The target was a biotin/lipoyl-containing protein from Pseudonocardia.

Target sequence: MAETPIRMPKLSMTMEEGEFADWLVAPGDTVTKGTPLAVVLTDKVEMEIESEVTGTVTRLTAAEGDVVPVGGPLGYVDATDEDGLGDLDDLLS

Starting nanobody, numbered sequentially like the target: QVQLAESGGGLVQAGGSLRLSCAASGRLDDFNYMGWFRQAPGKERDFVAGIMRRTGRTYYADSVKGRFTITRDNYKNTLYLQMDSLKPEDTAVYYCKGIYYDDDEDRFRSVWGQGTLVTVSS

Backbone model:
């Protein structure tokens, strides 16, 4: 399995970059699609970043105050493509 | 300049409860985002709970979900952390944080309190 990057999303039509504020998760945490991962700051407002995948958070590389362009990596998840039932390998399907 | 000050820490037995308070010298409503963080001895400072001003949405670290509750009381100008079912691994200095937009400098700024110690004995 390969790590899936968490990327700075385009949160407004004019956004070219965002400022990283805080992580809402820690390495080792299990997340699902839609889980809030981080708070970022753009256009004088705070916005949340949600996970696009289900998996385990592996690395958190962005730090408070980092200005990251849209599409730039913030952190990584060791993704599984399984629904909210967790790992099918553990269940032997 | 806005300042944050935590209170409510102390010694409690496992299974007990504490409520931390974070008083702001300025308007609590000026913070875009506020949160609680904690740092155990020899460890990095970790996120505990947060609240967004715009949506009112709250967020919790997995280790505290279902046990801790963050609330914001704009009338009392205070952010709270209710901590129930405390465990020894919750022992840490707890910090309040706020992020606001500084119109004069045209950028976001963060403010931290000085921390309040919570010790959970087994």

All structures and binding effects described here were predicted by computation, and none was measured.

Under Arg57Ser, in the binder's CDR2, the predicted interface became neither stronger nor weaker. Arg57 had lain against the target's Glu48 and formed salt bridges with Glu48 and Glu50, whereas serine made no lasting contact. These bridges apparently contributed little, perhaps because water competes well for such charges. The starting design was retained.

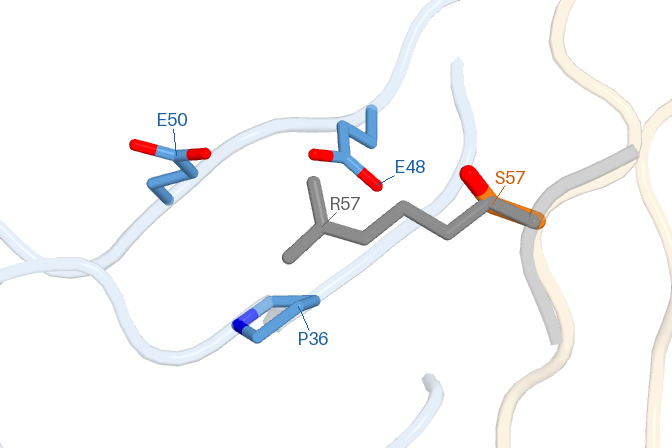
Arg57Ser near the target's Pro36, Glu48 and Glu50, with the old side chain in gray, the new one in orange and target residues in blue. The close-ups each come from a single predicted structure, whose polar contacts are dashed; the text follows the consensus of the predictions, so the two can differ.

The CDR1 edit Tyr33His tended to worsen predicted binding and was set aside. Tyrosine had rested on the target's Asp22 and Val39. Histidine hydrogen-bonded to Asp22 but no longer reached Val39, and the binder's Asn32 and Arg53 each lost a hydrogen bond. A new polar contact seemed poor compensation for uncovering the valine.

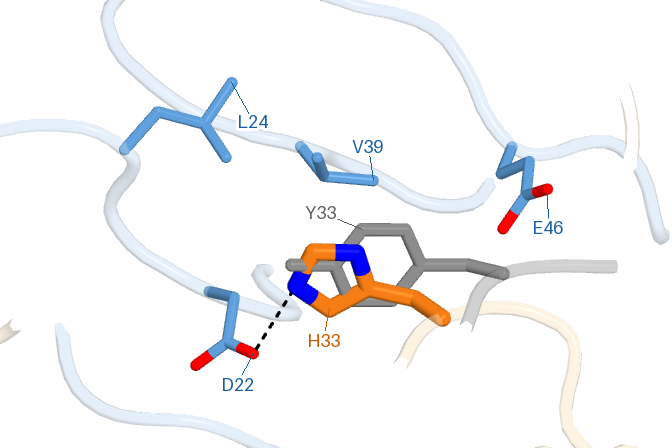
Tyr33His with the target's Asp22, Leu24, Val39 and Glu46.

When the binder carried Tyr33Arg instead, its predicted affinity fell. Arginine kept contact with the target's Asp22 and Val39 and added salt bridges to Asp22 and Glu46, but the binder's Met52 came away from Val39 and Glu46. The charged group may have disturbed the neighboring hydrophobic packing, and tyrosine stayed.

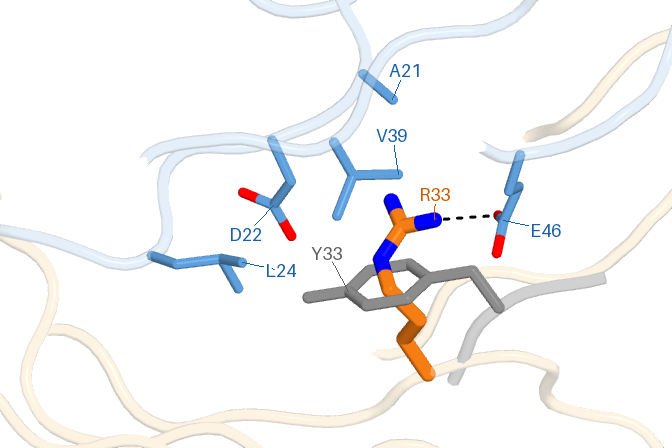
Tyr33Arg with the target's Asp22, Val39 and Glu46.

When Phe108Met was introduced into CDR3, predicted binding declined sharply, and the edit was dropped. Phe108 had packed against the target's Leu41, Lys44 and Val45, while the variant could not be placed reliably on the target. Methionine is also hydrophobic, so the broad, rigid shape of the ring probably mattered.

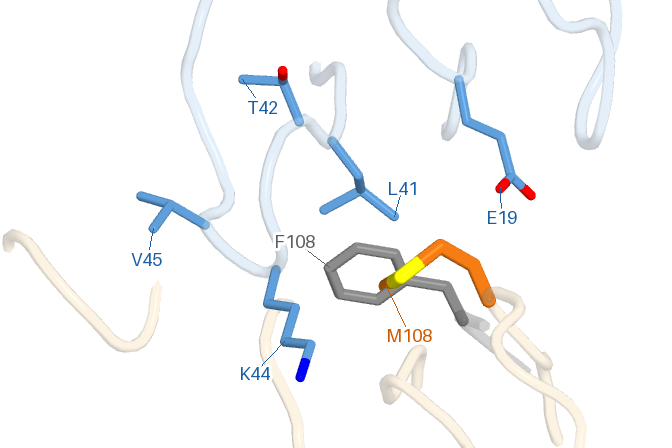
Phe108Met with the target's Leu41, Lys44 and Val45.

Asn32Asp, in CDR1, appeared strongly unfavorable to predicted binding and was rejected. Asparagine had hydrogen-bonded to the target's Glu46 and the backbone of Lys44. The variant gave no trustworthy model of the complex, but aspartate would plausibly have put a negative charge beside Glu46, where the two would repel.

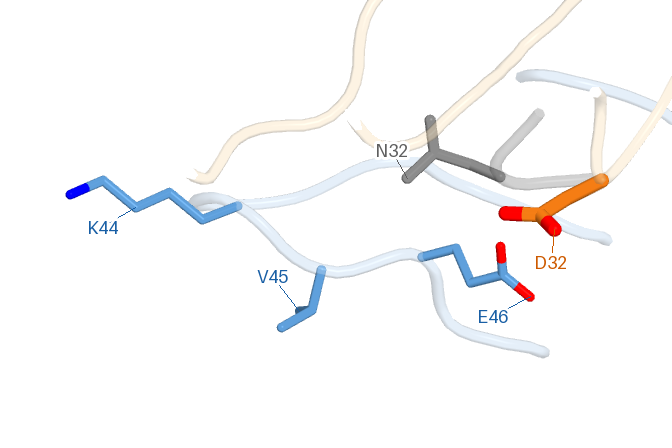
Asn32Asp with the target's Lys44, Val45 and Glu46.

Under Tyr59Phe, in CDR2, the modelled interface became stronger, and this variant became the best design so far. Phenylalanine preserved the packing on the target's Leu24, Pro36 and Glu48, giving up the hydrogen bond to Glu48. The contacts did not explain the gain, although a hydroxyl can cost more to remove from water than its bond repays.

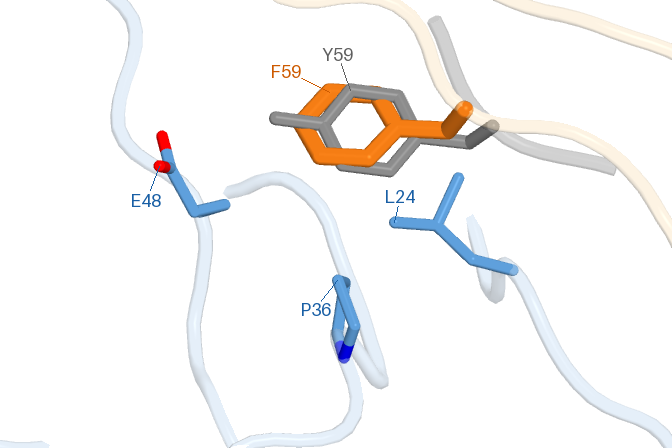
Tyr59Phe with the target's Leu24, Pro36 and Glu48.

The CDR2 edit Met52His greatly worsened predicted binding and was discarded. Methionine had fitted against the target's Val39, Glu46, Met47 and Glu48. No dependable binding arrangement emerged with histidine, whose rigid, polar ring was presumably ill suited to a space occupied by a flexible, nonpolar chain.

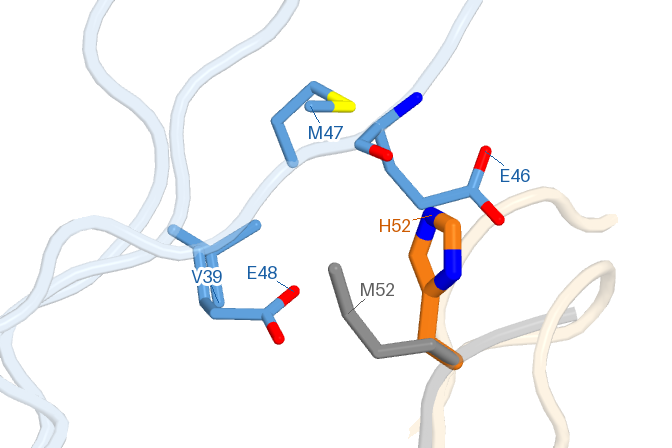
Met52His, laid onto the earlier design's pose, with the target's Val39, Glu46, Met47 and Glu48.

When the binder carried Met52Leu, Arg57Ser and the reversion Phe59Tyr together, its predicted affinity held steady. Leu52 kept the target's Val39, Glu46 and Glu48 but lost Met47, and Ser57 again gave up the salt bridges. Tyr59 touched Leu24 and Pro36 but not Glu48. Opposing effects among these CDR2 edits could have cancelled, and the set was not adopted.

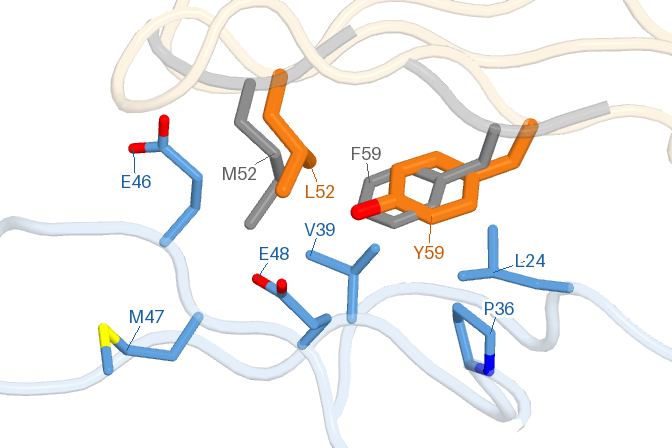
Met52Leu and Phe59Tyr with the target's Leu24, Pro36, Val39, Glu46, Met47 and Glu48.

When Ser110Phe was introduced into CDR3, predicted binding improved, and the edit was carried forward. Serine had offered only a hydrogen bond to the target's Glu64. Phenylalanine spread across Glu19, Ala21, Leu41, Glu64 and Gly65, probably filling space that had been unused. The binder's Tyr33, Lys97 and Trp112 also gained hydrogen bonds, to Asp22, the Ala21 backbone and Glu64 respectively.

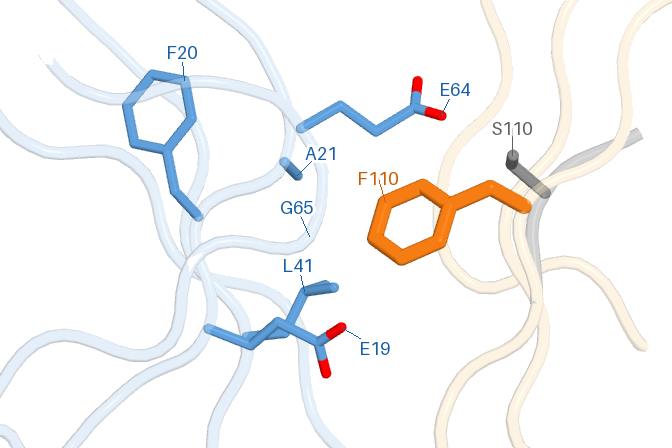
Ser110Phe with the target's Glu19, Ala21, Leu41, Glu64 and Gly65.

The combination of Tyr33Phe, Met52Leu and Tyr101Phe, spanning all three CDRs, appeared favorable to predicted binding and became the best design so far. Phe33 kept the target's Val39 but left Asp22, Leu52 lost only Met47, and Phe101 rested on Lys44 as tyrosine had. The binder's Asp103 lost a salt bridge to Lys44. Shedding hydroxyls may have made burial easier, but no single edit could be credited.

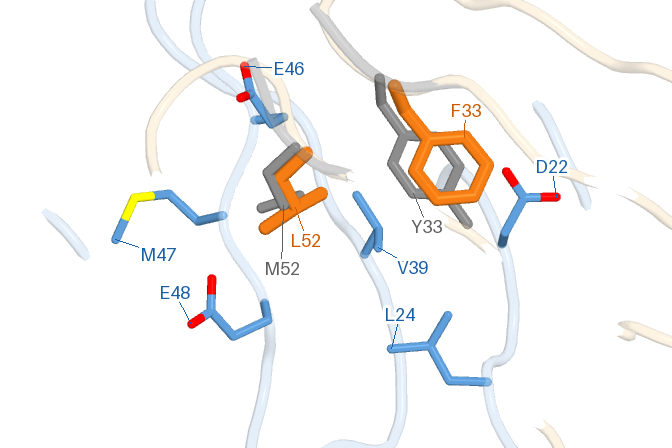
Met52Leu and Tyr33Phe with the target's Asp22, Val39, Glu46, Met47 and Glu48.

Under Asn32Arg, the predicted interface became weaker, so asparagine stayed. Arginine replaced the hydrogen bonds to the target's Lys44 and Glu46 with a bond to the Asp43 backbone and a salt bridge to Glu46. However, the binder's Arg53 lost its backbone bond to Glu46, and Arg54 lost contact with Met47 and Glu48. The long side chain may have displaced CDR2.

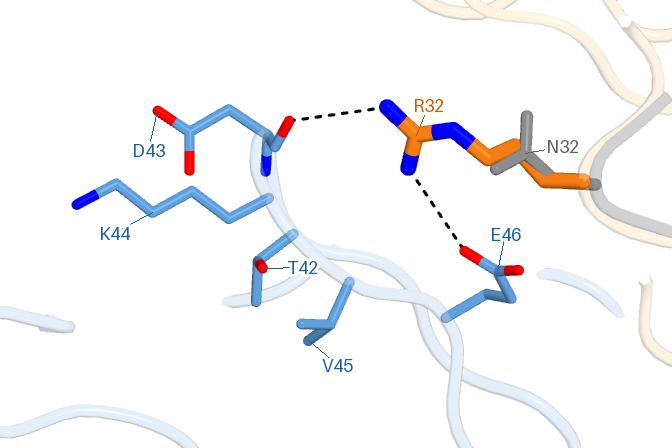
Asn32Arg with the target's Asp43, Lys44 and Glu46.

Asn32Leu, at the same position, tended to leave predicted binding alone and was not adopted. Leucine still lay against the target's Glu46 but made none of asparagine's hydrogen bonds. Given the results with aspartate and arginine, moderate size and lack of charge seemed to matter more here than hydrogen bonding.

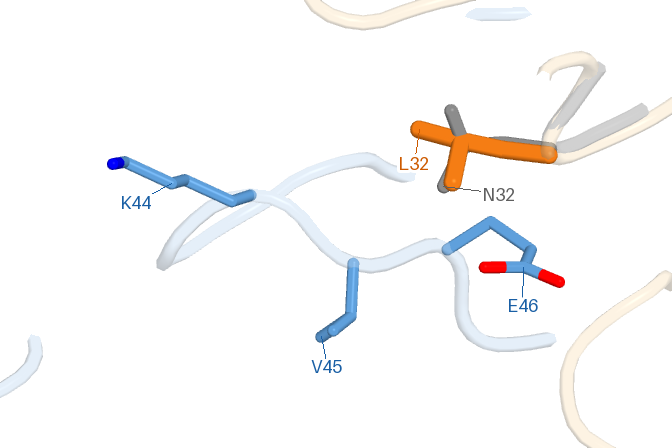
Asn32Leu with the target's Lys44, Val45 and Glu46.

When the binder carried Phe101Leu in CDR3, its predicted affinity fell, and phenylalanine was retained. Both side chains touched the target's Lys44. The binder's Asp106 gained a salt bridge to that lysine, while Asn32 lost its bond to the lysine's backbone. An aromatic face may have supported the long, charged side chain better than leucine could.

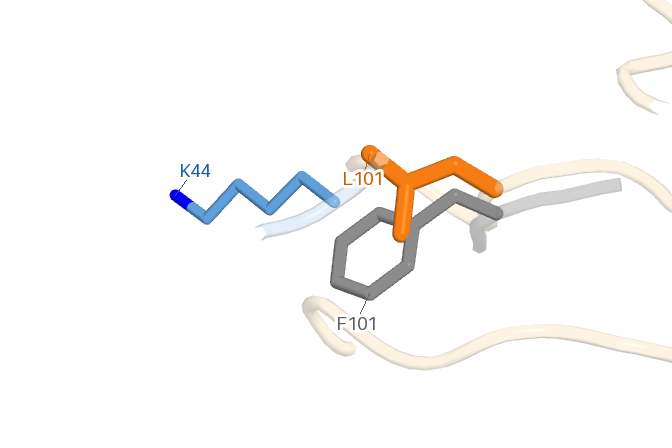
Phe101Leu with the target's Lys44.

When Phe108Pro was introduced into the best design so far, predicted binding declined steeply, and the edit was rejected. Proline touched the target's Glu19 and Leu41 but not Lys44 or Val45, and the binder's Phe110 also lost Leu41. As with methionine, removing the aromatic ring seemed costly, and proline may additionally have distorted CDR3.

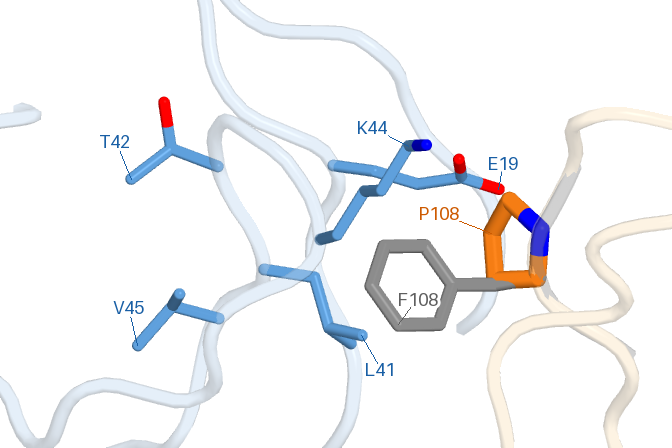
Phe108Pro with the target's Glu19, Leu41, Lys44 and Val45.

Phe33Met appeared inconsequential for predicted binding, so Phe33 remained. Methionine kept the contact with the target's Val39 and also reached Asp22. Read alongside the histidine and arginine variants, this suggested that the position favored a largely hydrophobic side chain, aromatic or not.

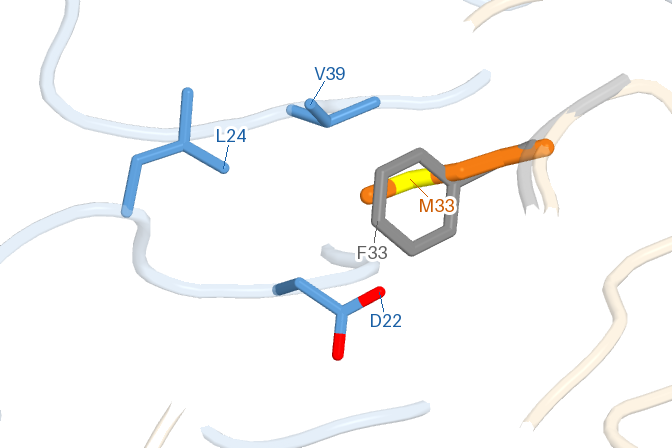
Phe33Met with the target's Asp22, Leu24 and Val39.

Under Asn32Lys, Arg54Tyr and Phe108Tyr together, the predicted interface became far weaker, and none was kept. No credible complex was obtained. In CDR2, Arg54 had shared backbone hydrogen bonds with the target's Glu46, touched Met47 and formed a salt bridge with Glu48. Losing that charge, lengthening residue 32 or adding a hydroxyl near Leu41 and Val45 could each have contributed.

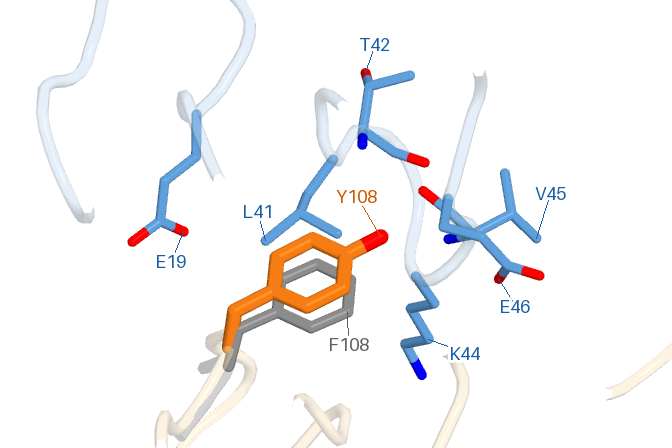
Phe108Tyr, laid onto the earlier design's pose, with the target's Leu41, Lys44, Val45 and Glu46.

The combination of Asn32Ile, Phe101Gly and Phe108Ile greatly worsened predicted binding and was discarded. The position of this variant on the target was again uncertain. It removed both rings that had flanked the target's Lys44, along with the amide that bonded to its backbone. The decline agreed with the single edits at 101 and 108, but could not be apportioned.

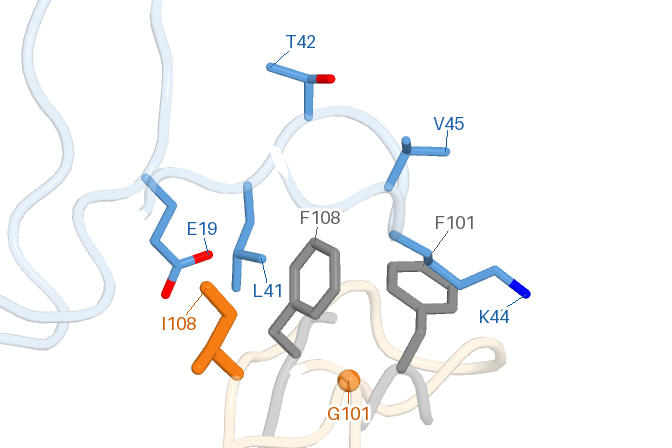
Phe108Ile and Phe101Gly with the target's Leu41, Lys44 and Val45.

When the binder carried Ile99Thr in CDR3, its predicted affinity fell, so isoleucine stayed. Ile99 had covered the target's Ala21 and Leu41, whereas the smaller, more polar threonine reached only Leu41. The lost hydrophobic contact probably outweighed any relief from the binder's Asp62 no longer lying near the target's like-charged Asp29.

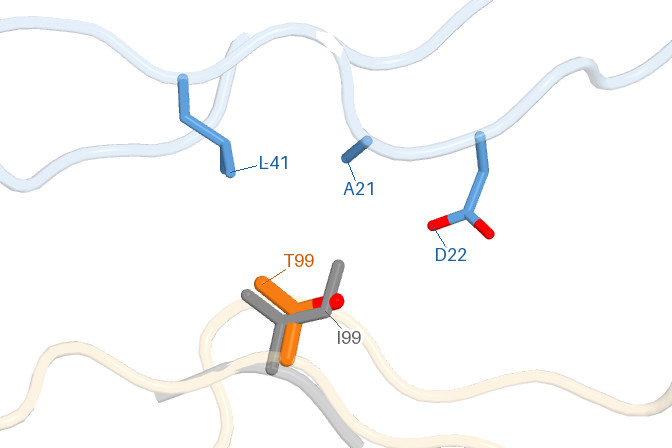
Ile99Thr with the target's Ala21, Asp22 and Leu41.

When Phe110Ile was introduced, predicted binding declined markedly, and the edit was not kept. Isoleucine retained only the target's Glu64, losing Glu19, Ala21, Leu41 and Gly65, and the binder's Phe108 slipped off Val45. Hydrophobicity alone was apparently insufficient, since the shorter, branched chain did not span the surface that the ring had covered.

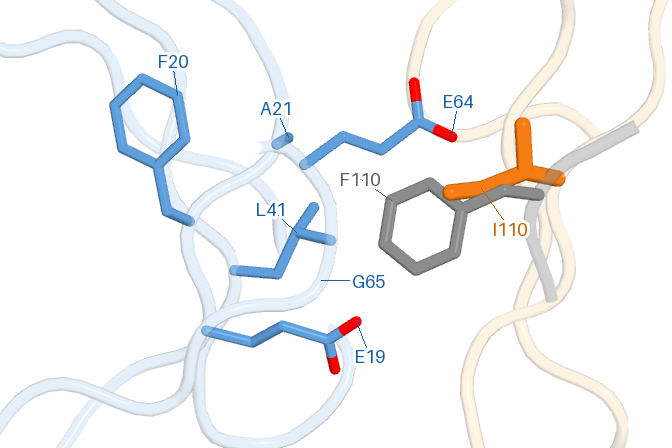
Phe110Ile with the target's Glu19, Ala21, Leu41, Glu64 and Gly65.

The best design overall carried Tyr33Phe, Met52Leu, Tyr59Phe, Tyr101Phe and Ser110Phe. It was predicted to bind far better than the starting nanobody, through a confidently modelled interface.

Final sequence: QVQLAESGGGLVQAGGSLRLSCAASGRLDDFNFMGWFRQAPGKERDFVAGILRRTGRTFYADSVKGRFTITRDNYKNTLYLQMDSLKPEDTAVYYCKGIYFDDDEDRFRFVWGQGTLVTVSS

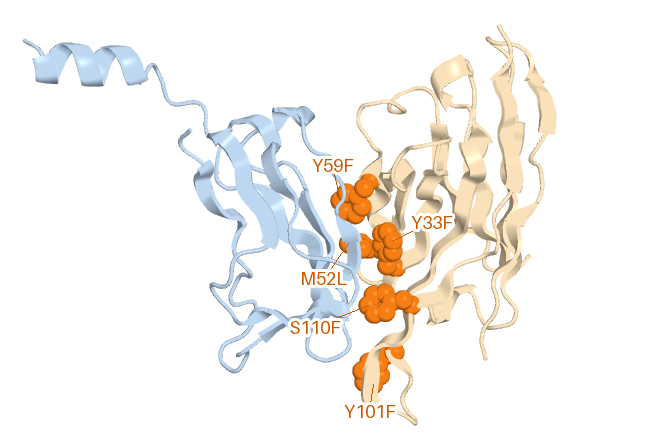
The whole final complex, with the target in pale blue, the binder in pale orange and the side chains that differ from the start as orange spheres.

Although this face of the target was rich in acidic residues, the predictions chiefly favored well-fitted hydrophobic side chains. In the binder's CDR3, they favored phenylalanine at 108 and 110 and isoleucine at 99, all gathered around the target's Leu41, with an aromatic ring at 101 against Lys44. The target's Val39 was best served by phenylalanine or methionine at binder position 33 and leucine or methionine at 52, and its Leu24 and Pro36 by phenylalanine at 59.

Beside the target's Glu46, binder position 32 suited a neutral residue of moderate size, such as asparagine or leucine. The binder's Arg53 and Arg54 bonded through their backbones to Glu46, and Lys97 paired with Asp22 and Glu64, but none was tested alone. The salt bridges of Arg57 appeared dispensable. The predictions argued against charge at 32 or 33, histidine at 33 or 52, threonine at 99, and replacing the rings at 101, 108 or 110 with nonaromatic side chains.